Nanobody Swaps Against RPB4

The target is RPB4, an RNA polymerase II subunit, from Hepatospora eriocheir. The binder is a 125-residue nanobody.

Target sequence: MFELGEENRKASIPEVYHIMNEIKDRYQYNNSNRAIVFRETFEYVRELNQIENSKDLENLKKLLKEEFYLKGDDISSLLSLFPSTVVEVRALIPTLKYIDDEIIKQFLNQMKKIKK

Starting nanobody: EVQLVESGGGLVQPGGSLRLSCAASGFTLSGGLTAWFRQAPGKEREGVSGIRTLIGTTYYADSVKGRFTISSDNAKNTVYLQMNSLRPEDTAVYYCAREPPEGSYKRWENAEYYWGKGTLVTVSS

The site spans two helical stretches of the target, L63 to F68 and E102 to Q110, and loop residues including Y69, I99 and D100. It mixes acidic side chains with hydrophobic ones. Numbering runs sequentially along each chain, without an antibody scheme, and every swap is in the nanobody. Nothing here is measured: the structures are predicted, and a computed interface score decides each outcome.

1. What does G32→R/R107→K do, given that G32 in CDR1 makes backbone hydrogen bonds with target E66 and E67, and R107 in CDR3 rests on target D100? It is predicted to impair binding severely, and no reliable pose emerges. Arginine might seem to suit these acids, but a close backbone approach may leave no room for it.

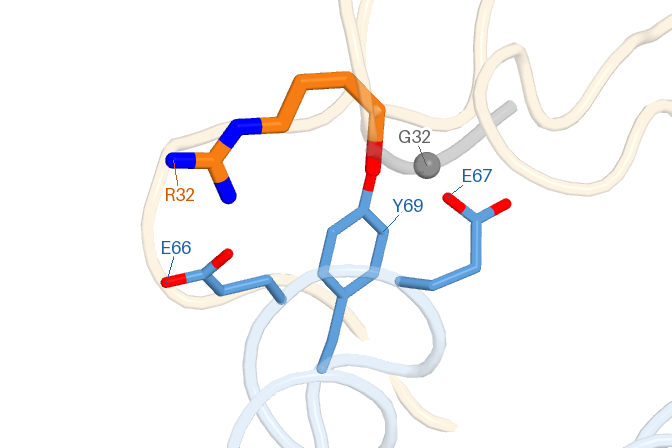
G32→R near target E66, E67 and Y69, with the old side chain gray, the new one orange and target residues blue. Throughout, dashed lines are the polar contacts of just the one model drawn; some don't hold up in repeat predictions, and the text doesn't count them.

2. I55 in CDR2 lies against target L63, E67, F68, Q106 and Q110, its backbone bonded to E67, while G56 grazes E67. How does I55→D/G56→P fare? The variant is expected to be a far weaker binder and cannot be placed with confidence. Aspartate would bring negative charge to a partly hydrophobic patch beside a glutamate, and proline could distort the loop.

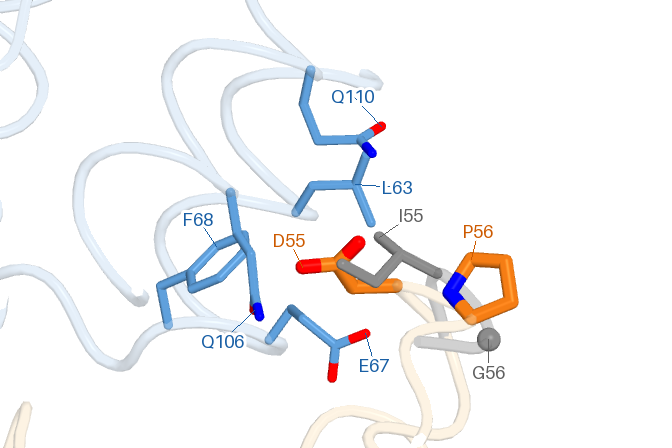
I55→D/G56→P laid onto the earlier pose, with target L63, E67, F68, Q106 and Q110.

3. What about G32→N/L54→R/R107→K, which alters the contacts from trial 1 and also L54, a CDR2 residue nestled against target L63, E66 and E67 with a backbone bond to E67? It is far inferior by the score, with no dependable pose. Lost leucine packing or crowding at position 32 could each be responsible.

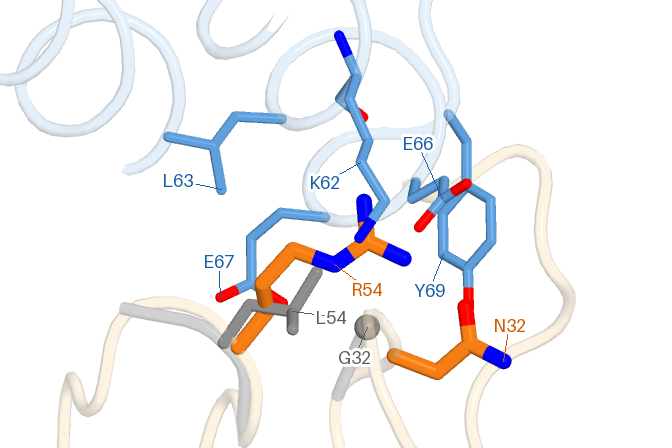
L54→R and G32→N laid onto the earlier pose, with target K62, L63, E66, E67 and Y69.

4. In CDR3, P101 brushes target Y69, while Y105 contacts target Y69 and I99 and hydrogen-bonds to the backbones of Y69 and D100. What follows from L54→W/P101→T/Y105→L, which also replaces the leucine beside target L63? Predicted binding falls sharply, and the pose becomes uncertain. Tryptophan may be too bulky, and leucine lacks tyrosine's ring and hydroxyl.

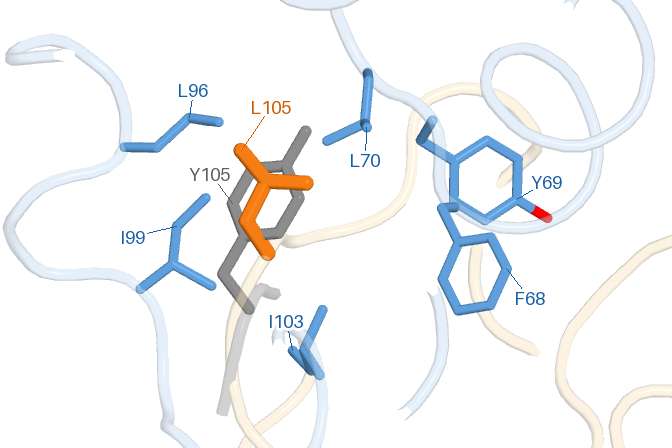
Y105→L among target F68, Y69, L70, L96, I99 and I103.

5. How does L54→G/Y59→F/G103→R compare, when L54 covers target L63, Y59 in CDR2 leans on target E102 and hydrogen-bonds to Q106, and G103 in CDR3 skims target Y69? A much weaker binder is expected, with no convincing placement. Removing both the leucine side chain and the tyrosine hydroxyl plausibly costs contacts, though the added arginine may also matter.

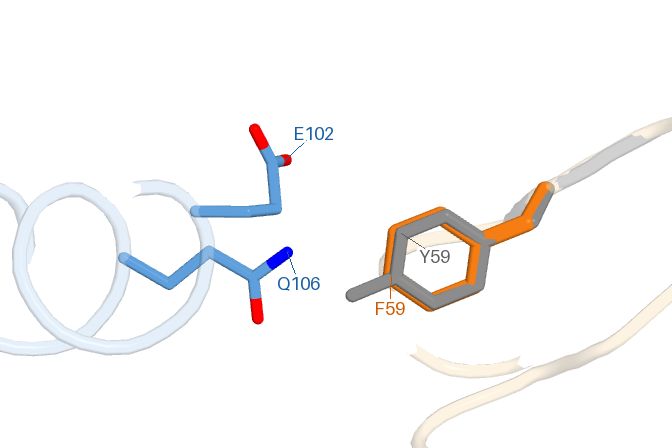
Y59→F laid onto the earlier pose, beside target E102 and Q106.

6. R52 in CDR2 presses on target E67 and hydrogen-bonds to its backbone and to Q106, while S104 in CDR3 has no steady partner. What comes of R52→M/S104→A? The pair is predicted to improve binding and becomes the current lead. M52 settles against target F68 and Q106, the binder's T57 takes over from Y59 in bonding to Q106, and A104 makes no lasting contact. Flexible, nonpolar methionine may suit the phenylalanine ring, although neither swap is tested alone.

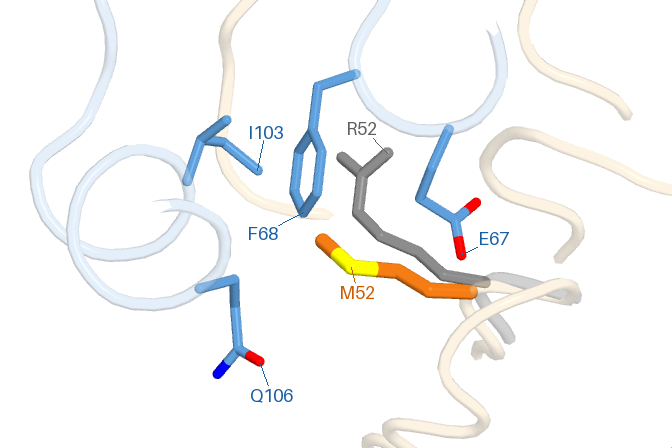
R52→M beside target E67, F68, I103 and Q106.

7. Does T34→V matter, at a CDR1 position with no regular target contact? It is superior by the score and joins the current lead. Valine has no steady partner either, so contacts do not explain the gain. Similar in shape to threonine but nonpolar, it may help support the binding loops.

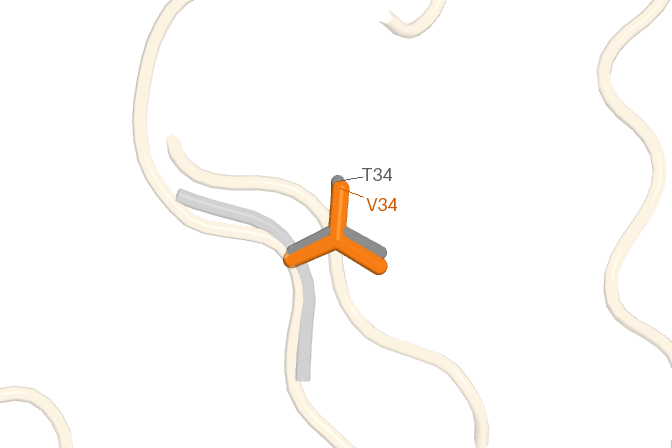
T34→V, with no target residue close enough to be drawn.

8. What happens with R107→Y, replacing the arginine that rests on target D100? It is predicted to impair binding. The tyrosine only grazes target Y98, and the binder's Y105 gains target I103 but loses I99 and its bond to the Y69 backbone. A positive side chain probably suits the acidic D100 better.

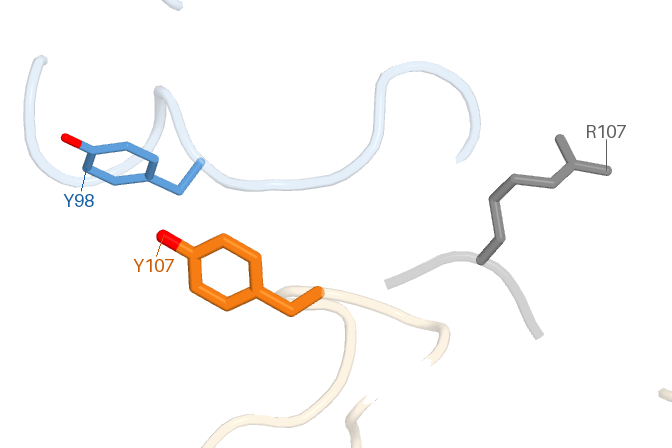
R107→Y near target Y98, with the old binder laid onto the new pose.

9. K106 lightly touches target D100 and I103, and R107 lies on D100. Where does K106→N/R107→Y land? It falls far below the current lead by the score and yields no trustworthy pose. Losing two neighboring positive charges near target D100 and E102 may be harder to tolerate than losing one.

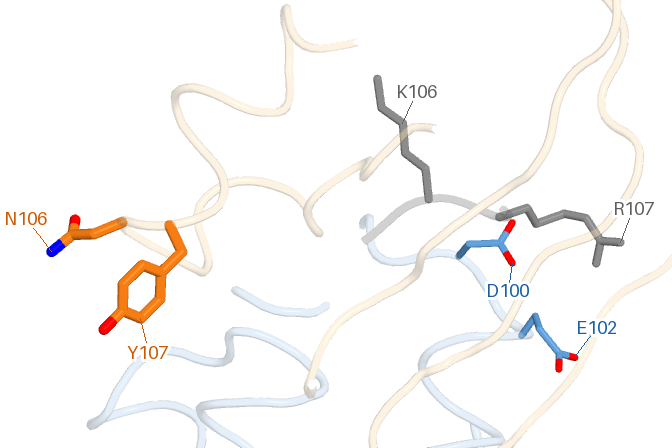
K106→N/R107→Y laid onto the earlier pose, with target D100 and E102.

10. In the current lead, P101 sits on target Y69, and Y105 contacts target Y69, L70 and I99 while bonding to the Y69 and D100 backbones. What does P101→Y/Y105→L bring? This variant is expected to be a weaker binder. Y101 keeps the Y69 contact, but L105 lies against target F68, Y69 and I103, its backbone now bonded to F68. The binder's A104 moves from target Y69 to I99, and R107 gains a backbone bond to D100. The loop apparently settles into a less favorable fit.

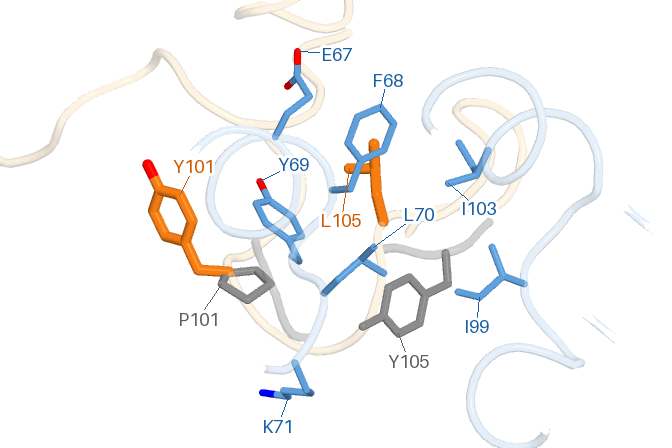
P101→Y/Y105→L with target E67, F68, Y69, L70, K71, I99 and I103.

11. Y59 now both touches and hydrogen-bonds to target E102, A104 meets target Y69, and R107 meets target D100. What is the effect of Y59→A/A104→V/R107→Q? Modelled binding is greatly impaired, leaving no credible pose. Two partners for acidic residues disappear together, a likely cost, and valine may crowd Y69.

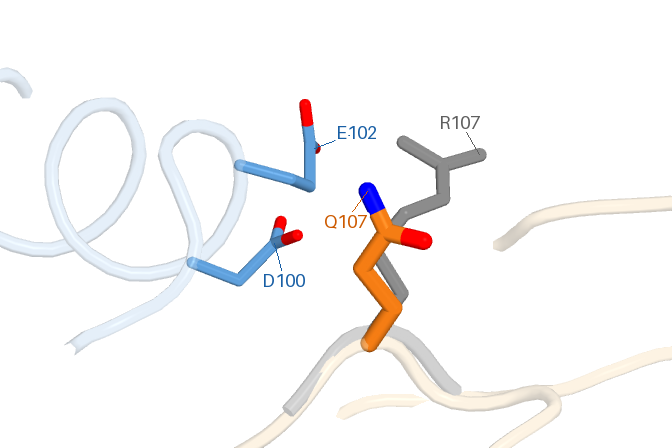
R107→Q laid onto the earlier pose, with target D100 and E102.

12. How about G32→E/Y59→H/R107→K, at residues that meet target E67, E102 and D100, respectively? The result is far inferior by the score, and its placement is unresolved. Glutamate could crowd and repel E67, while histidine has less reach than tyrosine. Lysine at 107 has only appeared alongside swaps at 32, so its own effect is unknown.

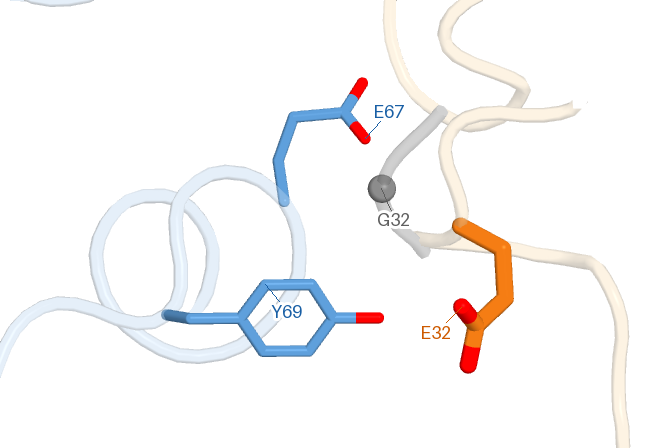
G32→E laid onto the earlier pose, beside target E67 and Y69.

13. What does E99→Q/P100→T/K106→N do in CDR3, where E99 and P100 skim target Y69 and K106 skims target D100 and I103? It is expected to be a stronger binder, and all three swaps enter the current lead. Q99 and N106 keep those faint contacts, T100 has no steady one, and Y105 loses its packing and hydrogen bond with target Y69. The contacts do not account for the gain, which might reflect a change in loop shape.

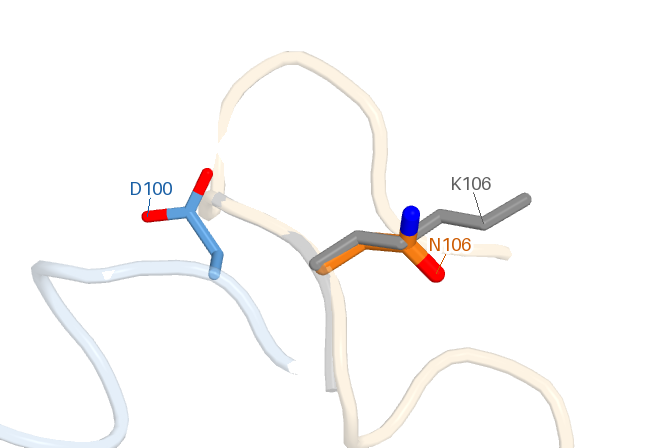
K106→N near target D100.

14. What does G32→K do by itself, where the glycine backbone bonds to target E67? Binding is predicted to suffer badly, and no firm pose is found. This isolates position 32. Even a charge complementary to the nearby acids fares poorly, suggesting that glycine's small size or backbone freedom is what counts.

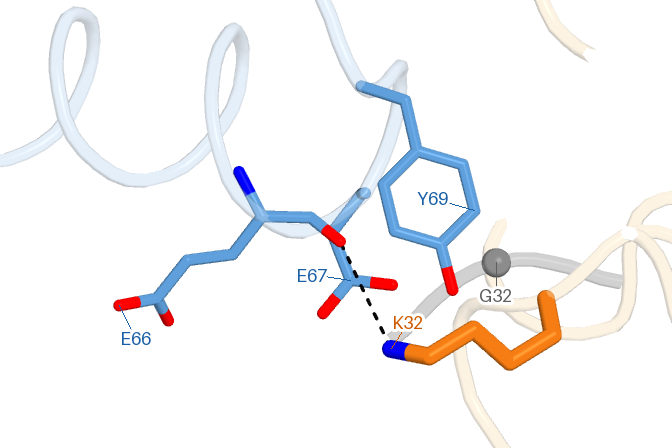
G32→K beside target E66, E67 and Y69.

15. M52 lies against target F68 and Q106, and N106 brushes target D100 and I103. How does M52→R/N106→K, restoring two starting residues, compare? It is inferior by the score. R52 keeps F68 and forms a salt bridge with target E102 but loses Q106, while K106 makes the same light contacts as asparagine. A new salt bridge does not guarantee a gain, and methionine may simply fit better, though either swap could be responsible.

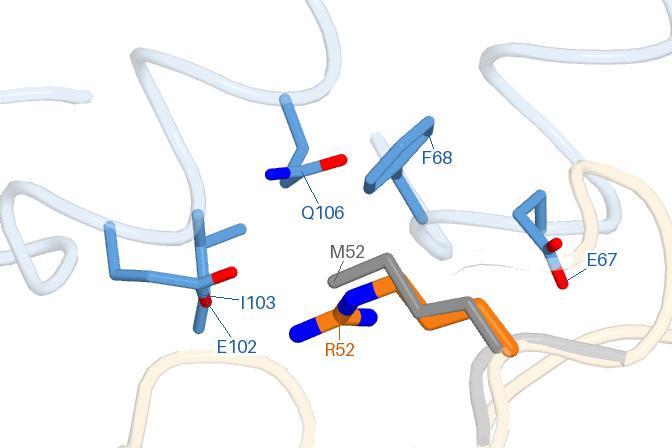
M52→R among target E67, F68, E102, I103 and Q106.

16. G32 bonds through its backbone to target E67, which T53 in CDR2 just touches. What results from G32→S/T53→L? The expectation is a far weaker binder, without a well-defined pose. Even serine may be too much at position 32, although the bulkier leucine could also disturb CDR2.

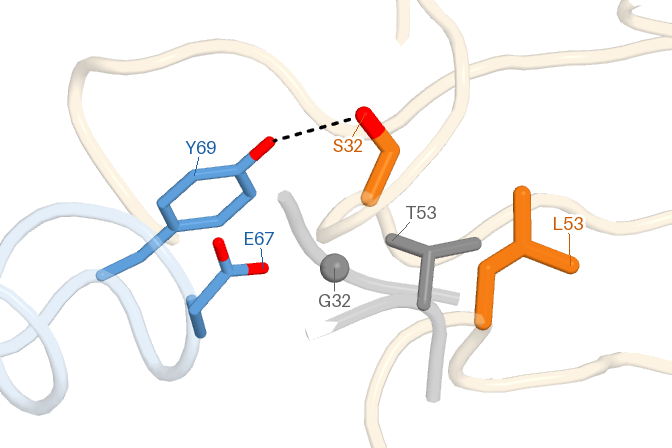
G32→S/T53→L near target E67 and Y69.

The best design overall comes from trial 13 and carries T34→V/R52→M/E99→Q/P100→T/S104→A/K106→N. It is far superior to the start by the score, and its predicted interface is moderately confident.

Final nanobody: EVQLVESGGGLVQPGGSLRLSCAASGFTLSGGLVAWFRQAPGKEREGVSGIMTLIGTTYYADSVKGRFTISSDNAKNTVYLQMNSLRPEDTAVYYCARQTPEGAYNRWENAEYYWGKGTLVTVSS

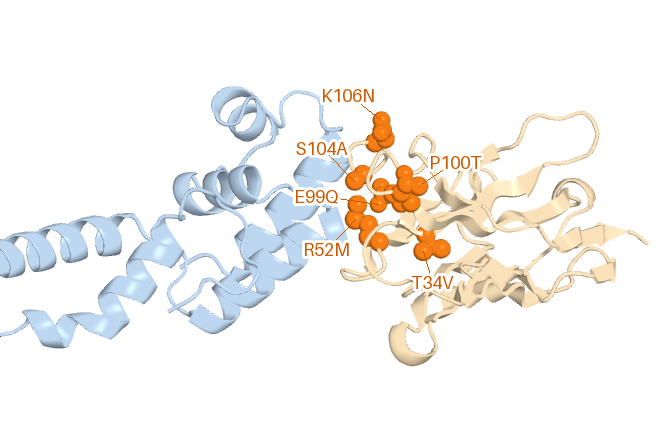
The final complex, with the target pale blue, the binder pale orange and side chains that differ from the start as orange spheres.

What does this target want? The predictions favor a binder whose backbone bonds to target E67 from G32, L54 and I55, with nonpolar side chains at 54 and 55 covering target L63 and methionine at 52 against target F68. Polar groups belong alongside, with T57 bonding to target Q106 and Y59 to E102. The binder's G31 backbone and R98 bond to target Y69, while the compact P101 and A104 lie against it. Y105 covers target L70 and I99, and the positive R107 rests on target D100. Away from direct contact, valine is favored over threonine at 34.

The predictions argue most clearly against lysine at 32, and probably any side chain there, and against tyrosine at 107. Replacing L54, I55, Y59 or Y105 also looks risky, though that evidence comes only from combined swaps. Despite the site's acids, added positive charge is no dependable route to stronger predicted binding.